# Fitting a Small Binder to a PilZ Domain: Oily Strands with a Charged Rim

The target was a PilZ domain-containing protein from *Nitrospira*; PilZ domains are best known as sensors of the bacterial messenger cyclic di-GMP. The site posed a mixed chemical problem. Valines, leucine and prolines on its strands and loops offered a greasy surface, while arginines and acidic residues lay close by. A binder had to cover the first without leaving the charges of the second unanswered. The binder here was a 73-residue miniprotein.

Nothing below was measured: the structures and the verdicts on binding alike were computed, read from a model's view of each interface.

Target sequence: MNRYPVEDHTGYHMIHALQARSTDRFPVTYPVVFGGAPFVGEGILTDLSASGCAIACDRTVLSGSYVRLHVLMPDQAPSLAIELGKIRWVKGCMFGVEFIRLPIRAHQQLDQVIWTRFLRSLDRPAFT

Starting binder sequence: RVIRDYDGMSVFRREQRRTRNTRTQTLELSTPDPDDPRRRRYYRATVTWRRDGDRWRPRDIDLEEIDAREARQ

Co-folded model of the target and the binder:
Amino acid sequence: MNRYPVEDHTGYHMIHALQARSTDRFPVTYPVVFGGAPFVGEGILTDLSASGCAIACDRTVLSGSYVRLHVLMPDQAPSLAIELGKIRWVKGCMFGVEFIRLPIRAHQQLDQVIWTRFLRSLDRPAFT
Amino acid sequence: RVIRDYDGMSVFRREQRRTRNTRTQTLELSTPDPDDPRRRRYYRATVTWRRDGDRWRPRDIDLEEIDAREARQ
């Protein structure tokens, strides 16, 4: 992935467009059940992107731990399954998860959700 | 399904009920018992949604532990 790339010429505009969409975080309110051995917990996703999410939860979690998520959404069935995520930060009753592995179907679901949110953001100008 | 639970959590039943203004989703899942690797613990998560205009808002999420007999019916 290009960190501070000196940059490449093929796909430069495509890469920037994909990176812009993949880094956008959209506020959401989706229940989630999460777990890893030995714990199971529930919480609310407060934001979502192509690569991660933030979760509000009363349960104590540890940064650096690995978790599995099942995100429930009203318009999607089955739930969005994140097979493996890593807790990157913990702050109060919130924690952030980076998605490490998703099944193909879940990846397609996530892309659809992100794309839909992105399109809605274009219909609502920042000044209104 | 029980496809990717090498570290143990798996969903083995899902249900969804819908009306015009409500949706109820239920997941039943298991994870290894931390105190006895020969056993599993079972849980039921229930989420209810209510329609609010053009959007759905979650009203409640409940996660409870259930025993193995309850999980099998």

In the starting model, the binder's L29, Y43 and L63 gathered around the target's V40. Its V47, W49, P58 and I61 covered P31, and Q25 and L27 lay against L72. At the edges, binder D7 formed a salt bridge with target R68, and binder R23 formed one with D75. This design was the first parent sequence. Each variant was compared with the parent of the moment, which changed only when a variant was predicted to be better.

## D5P

The complex formed by the target and the binder bearing D5P was likely no different in tightness from the parent's. D5 sat in the N-terminal loop and made no steady contact with the target. The proline only grazed R68 and R101. With little at stake before or after, a neutral prediction is unsurprising. The parent sequence stayed unchanged.

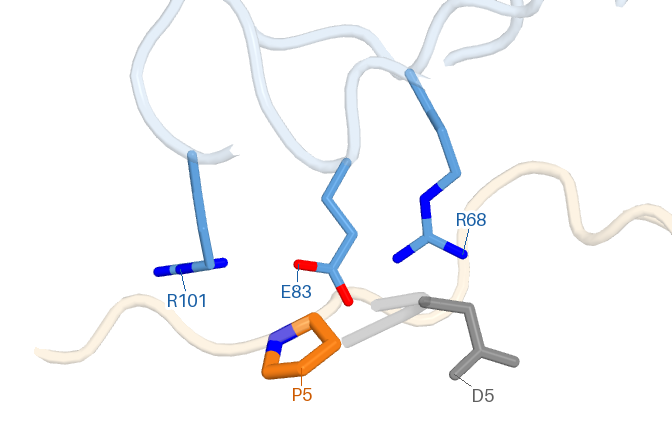
D5P, with the old binder laid onto the new pose: old side chain gray, new one orange, and the target's R68, E83 and R101 blue. Throughout, dashed lines are the polar contacts of just the one model drawn; the discussion ignores those that don't recur across predictions.

## Y6E + M9I

With Y6E and M9I introduced together, the predicted verdict for binding was a large impairment. Both positions lay in the N-terminal loop. Y6 had only brushed R68 and L84, but M9 had packed against F34, G35 and R68, and its backbone had hydrogen-bonded to R68. The model gave no trustworthy placement for the variant, so its new contacts cannot be described, nor the blame divided. The parent was kept.

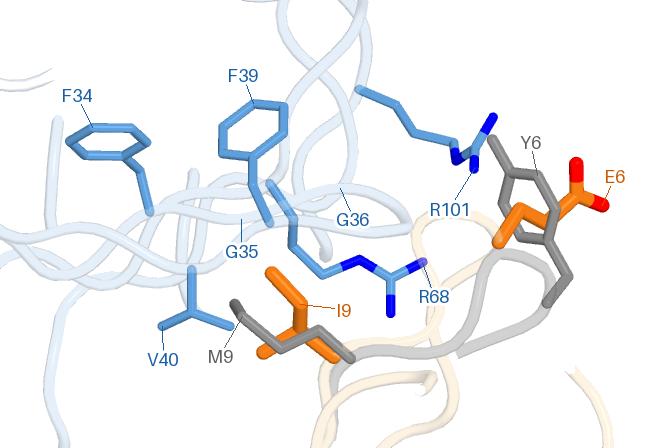
Y6E and M9I, with the variant laid onto the earlier design's pose, near target residues F34, G35, G36, F39, V40, R68 and R101.

## L29K + W49F

As a result of L29K and W49F, affinity was predicted to fall sharply. L29, on the second strand, had packed on V40; W49, on the third, had covered Y30, P31, M73 and P74. The pair put a charged side chain beside a valine and a smaller ring where a broad one had been. Either could plausibly hurt, but the variant had no dependable pose and the two were not separated. The parent stood.

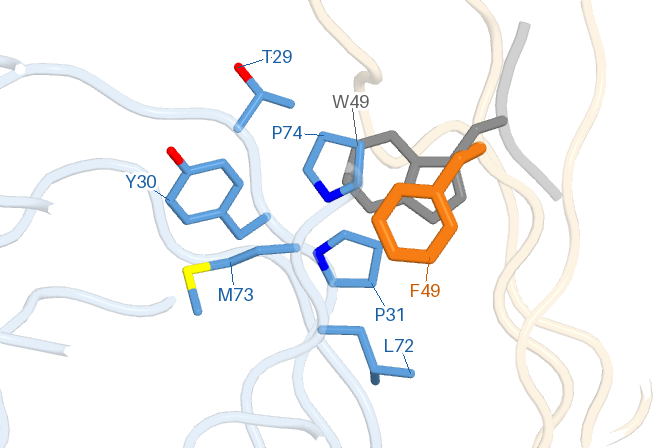
W49F, with the variant laid onto the earlier design's pose, near target residues T29, Y30, P31, L72, M73 and P74.

## R14V + L63Q

Our calculations indicated that R14V and L63Q together strongly disfavored complex formation with the target. On the first strand, V14 still packed on P78, as R14 had. On the fourth, L63 had touched V40, G41 and E42, whereas Q63 kept only V40, and the whole pose shifted. Putting a polar side chain against a nonpolar patch may have contributed, though the paired edits leave this open. Neither was carried forward.

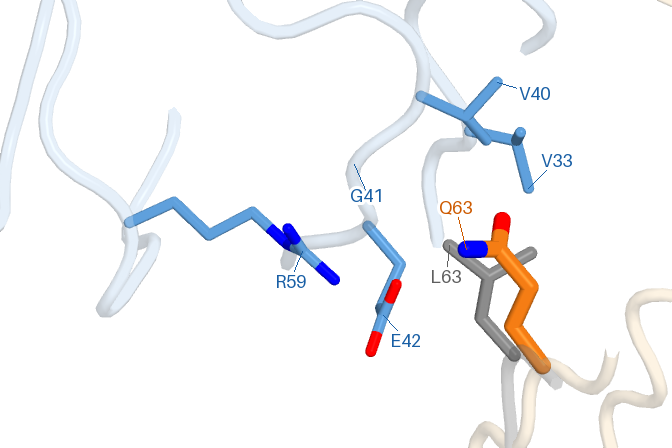
L63Q, near target residues V33, V40, G41, E42 and R59.

## Y6I + L63I

The complex formed by the target and the binder bearing Y6I and L63I was likely looser than the parent's. In the loop, I6 merely skimmed E83 and R101, much as Y6 had skimmed R68 and L84. I63 kept all of L63's contacts and added V33. The local contacts therefore do not explain the loss; the pose shifted, which may matter more. The parent remained in place.

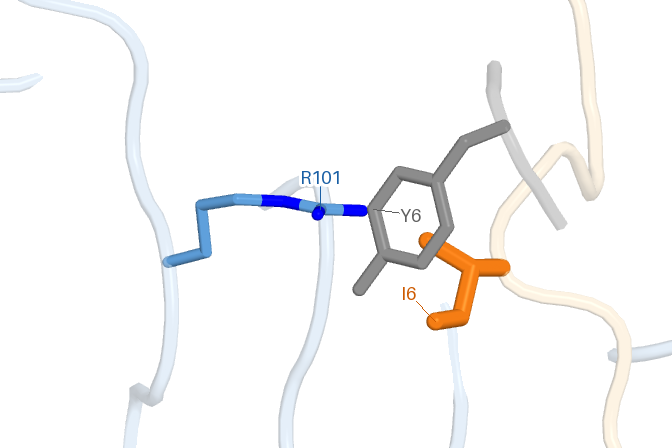
Y6I, with the old binder laid onto the new pose, near target residue R101.

## D7N

With D7N introduced, the predicted verdict for binding was a large impairment. D7, in the N-terminal loop, had held a salt bridge with the target's R68. Asparagine is close to aspartate in size but carries no charge, so it could not keep that salt bridge, which probably accounts for at least part of the loss. No reliable pose was available to show what N7 did instead. The parent kept its aspartate.

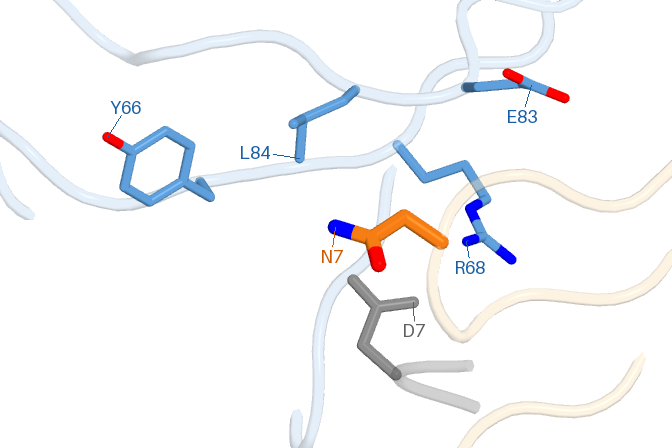
D7N, with the variant laid onto the earlier design's pose, near target residues Y66, R68, E83 and L84.

## Q16M

As a result of Q16M, affinity was predicted to drop by a wide margin. Q16, on the first strand, had only glanced against A77. M16 packed on V40, but in a different pose of the binder. A local gain in greasy contact thus came with the loss of the original arrangement; the nonpolar side chain may have favored another way of docking. The parent was retained.

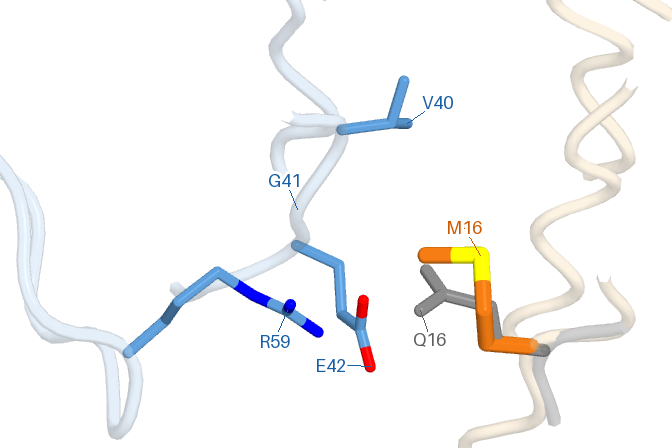
Q16M, with the old binder laid onto the new pose, near target residues V40, G41, E42 and R59.

## Q25F

Our calculations indicated that Q25F disfavored complex formation with the target. On the second strand, Q25 had packed on L72 while its side chain hydrogen-bonded to the backbone of M73. F25 packed on L72, M73 and P74, a wider contact, but phenylalanine has no polar group with which to replace that hydrogen bond. Its loss likely outweighed the extra packing. The parent went forward unaltered.

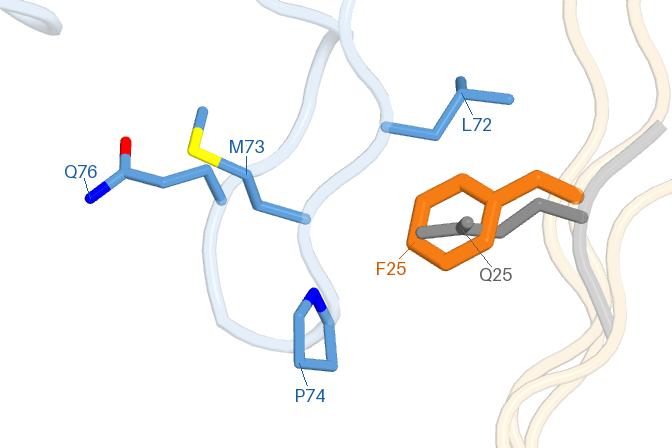
Q25F, near target residues L72, M73, P74 and Q76.

## P58Y

The complex formed by the target and the binder bearing P58Y was likely far looser than the parent's. P58, on the fourth strand, had packed compactly on T29 and P31. Tyrosine is much larger, and may not have fitted the space that proline had filled. That remains a guess, because the model could not settle on a pose for the variant. Proline was kept.

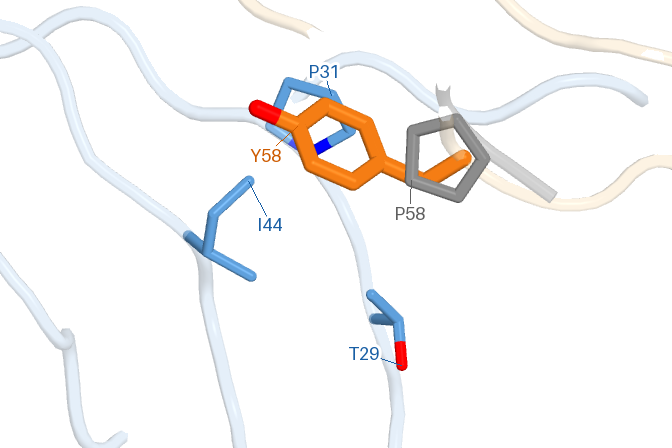
P58Y, with the variant laid onto the earlier design's pose, near target residues T29, P31 and I44.

## Y43E + L63Q

With Y43E and L63Q introduced together, the predicted verdict for binding was a severe impairment. Y43, on the third strand, and L63, on the fourth, had both packed on V40, with L63 also reaching G41 and E42. The replacements brought a negative charge and a polar amide to this nonpolar spot, a likely mismatch. Their separate shares are unknown, and the new contacts could not be modelled with confidence. The parent was left as it was.

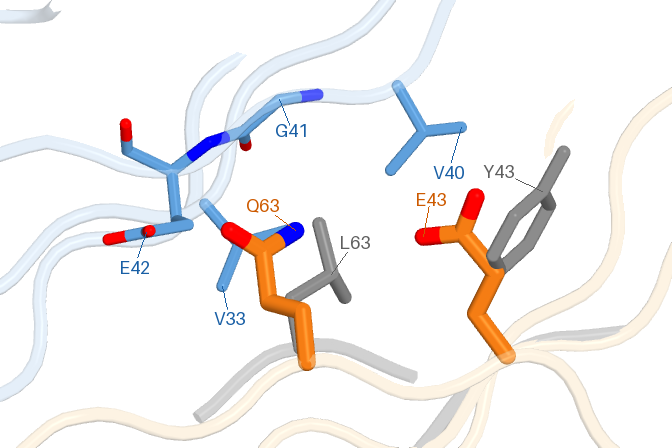
Y43E and L63Q, with the variant laid onto the earlier design's pose, near target residues V33, V40, G41 and E42.

## L29Y

As a result of L29Y, affinity was predicted to decrease greatly. Y29 still packed on V40 and also gained V33, yet the neighboring L63 lost its contact with V40. Tyrosine's greater bulk probably crowded a spot that several binder side chains shared. Leucine stayed at position 29.

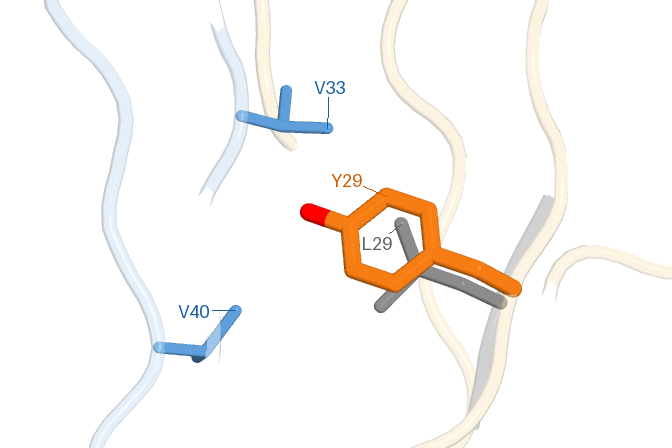
L29Y, near target residues V33 and V40.

## R4Y + L63I

Our calculations indicated that R4Y and L63I together disfavored complex formation with the target. Position 4, in the N-terminal loop, had no steady contact before or after. I63 left V40, G41 and E42 and packed on P74 in a shifted pose; elsewhere, M9 lost F34 and Q25 lost L72. The displaced contacts fit the poorer prediction, but do not show which replacement caused the shift. Neither was adopted.

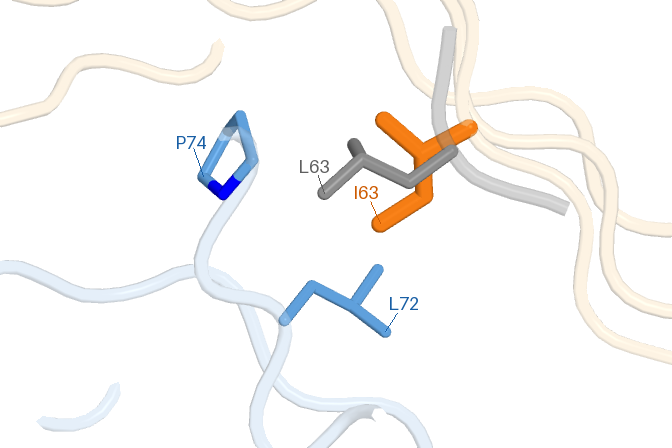
L63I, with the old binder laid onto the new pose, near target residues L72 and P74.

## Y6P

The complex formed by the target and the binder bearing Y6P was likely tighter than the parent's. Y6 had barely met R68 and L84, whereas P6 packed on Y66, V67, R68 and L84. This broader contact probably outweighed the loss of M9's backbone hydrogen bond to R68. Y6P was carried forward, making this variant the new parent sequence.

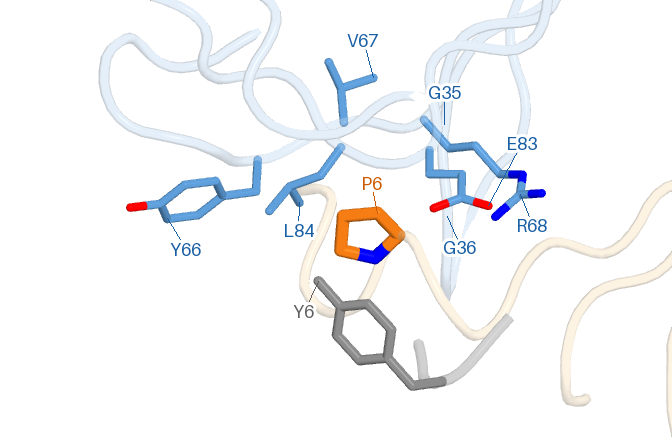
Y6P, with the old binder laid onto the new pose, near target residues G35, G36, Y66, V67, R68, E83 and L84.

## Q16L

With Q16L introduced into the new parent, the predicted verdict for binding was a large impairment. Q16 had no steady contact there. L16 lightly touched D123 and A126, but in a different pose. As with methionine at this position, a nonpolar side chain may have favored an alternative docking. Glutamine stayed, and so did the parent.

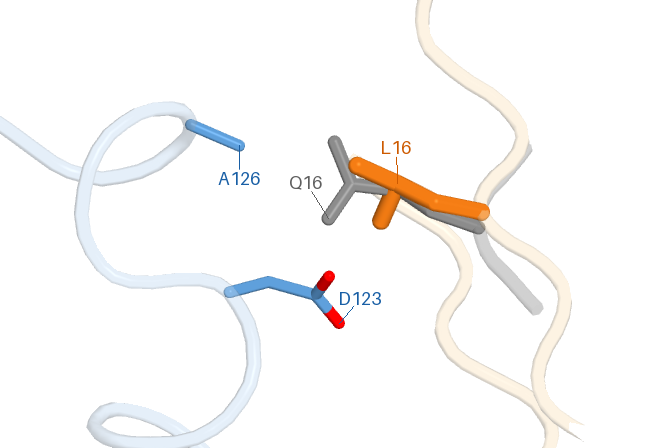
Q16L, with the old binder laid onto the new pose, near target residues D123 and A126.

## R14E + T31I

As a result of R14E and T31I, affinity was predicted to increase. On the first strand, E14 kept the packing on P78 and added hydrogen bonds to both the backbone and the side chain of S79. On the second, T31 had only grazed G36, P38 and V40, while I31 packed firmly on P38, F39 and V40. V2 also gained L62, though M9 lost F34. Both new side chains seem to suit their surroundings, but their contributions were not separated. Both were carried forward into a new parent.

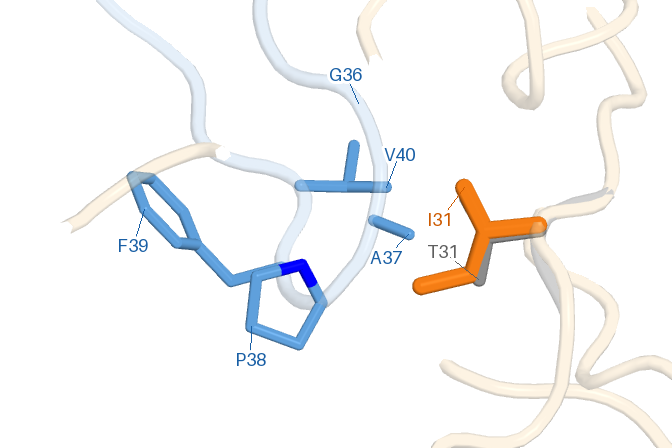
T31I, near target residues G36, A37, P38, F39 and V40.

## L63F

Our calculations indicated that L63F was neutral toward complex formation with the target. F63 kept V40, G41 and E42 and added V33. M9 gained V40, but V2 lost L62 and V47 lost L72. These gains and losses may have roughly cancelled. The parent kept its leucine.

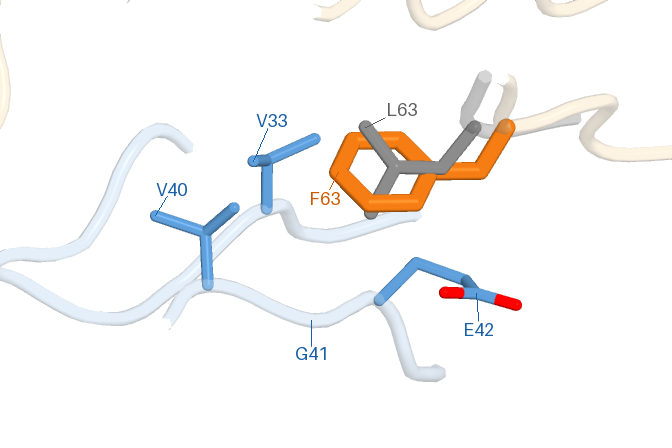
L63F, near target residues V33, V40, G41 and E42.

## The final design

The best design overall was the starting sequence with Y6P, R14E and T31I. It was predicted to bind far better than the start, through a confidently modelled interface.

Final binder sequence: RVIRDPDGMSVFREEQRRTRNTRTQTLELSIPDPDDPRRRRYYRATVTWRRDGDRWRPRDIDLEEIDAREARQ

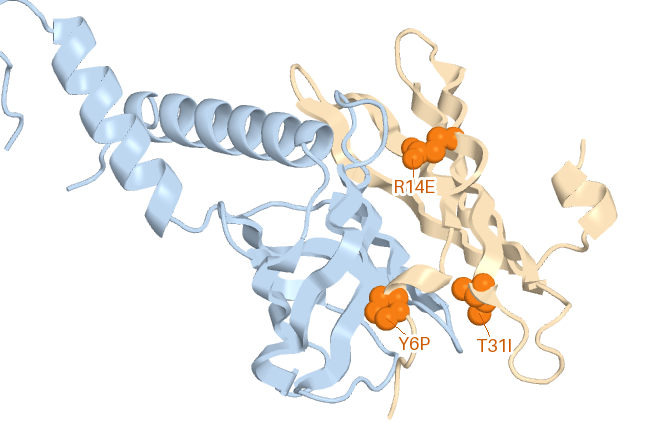
The whole final complex, with the target pale blue, the binder pale orange, and the side chains that differ from the start as orange spheres.

## What this target wants from a binder

Around the target's V40, the predictions favor nonpolar side chains that fit together: the binder's L29, I31, Y43 and L63. Size matters as well as greasiness, since tyrosine at 29 was predicted to do badly. At 63, phenylalanine looked tolerable; glutamine and isoleucine appeared only in losing pairs, so the case against them is weaker.

Along P31, L72 and P74, the predictions favor keeping W49 and the compact P58, with V47 and I61 adding nonpolar cover. Q25 earns its place by pairing packing with a side-chain hydrogen bond to the backbone of M73, which phenylalanine could not replace.

At the rim, the binder needs matched polar partners. D7 should keep its negative charge; in the final model it paired with R101 rather than R68. R23 answers D75, and E14 probably helps through S79, though it was tested only alongside T31I. In the N-terminal loop, proline at 6 is favored for its broad contact with Y66, V67, R68 and L84.

The predictions advise against nonpolar replacements at Q16, where both attempts came with a different pose, and against charge beside V40, though that was tried only in pairs. The broader lesson is that an added contact helps only if the rest of the interface stays in place.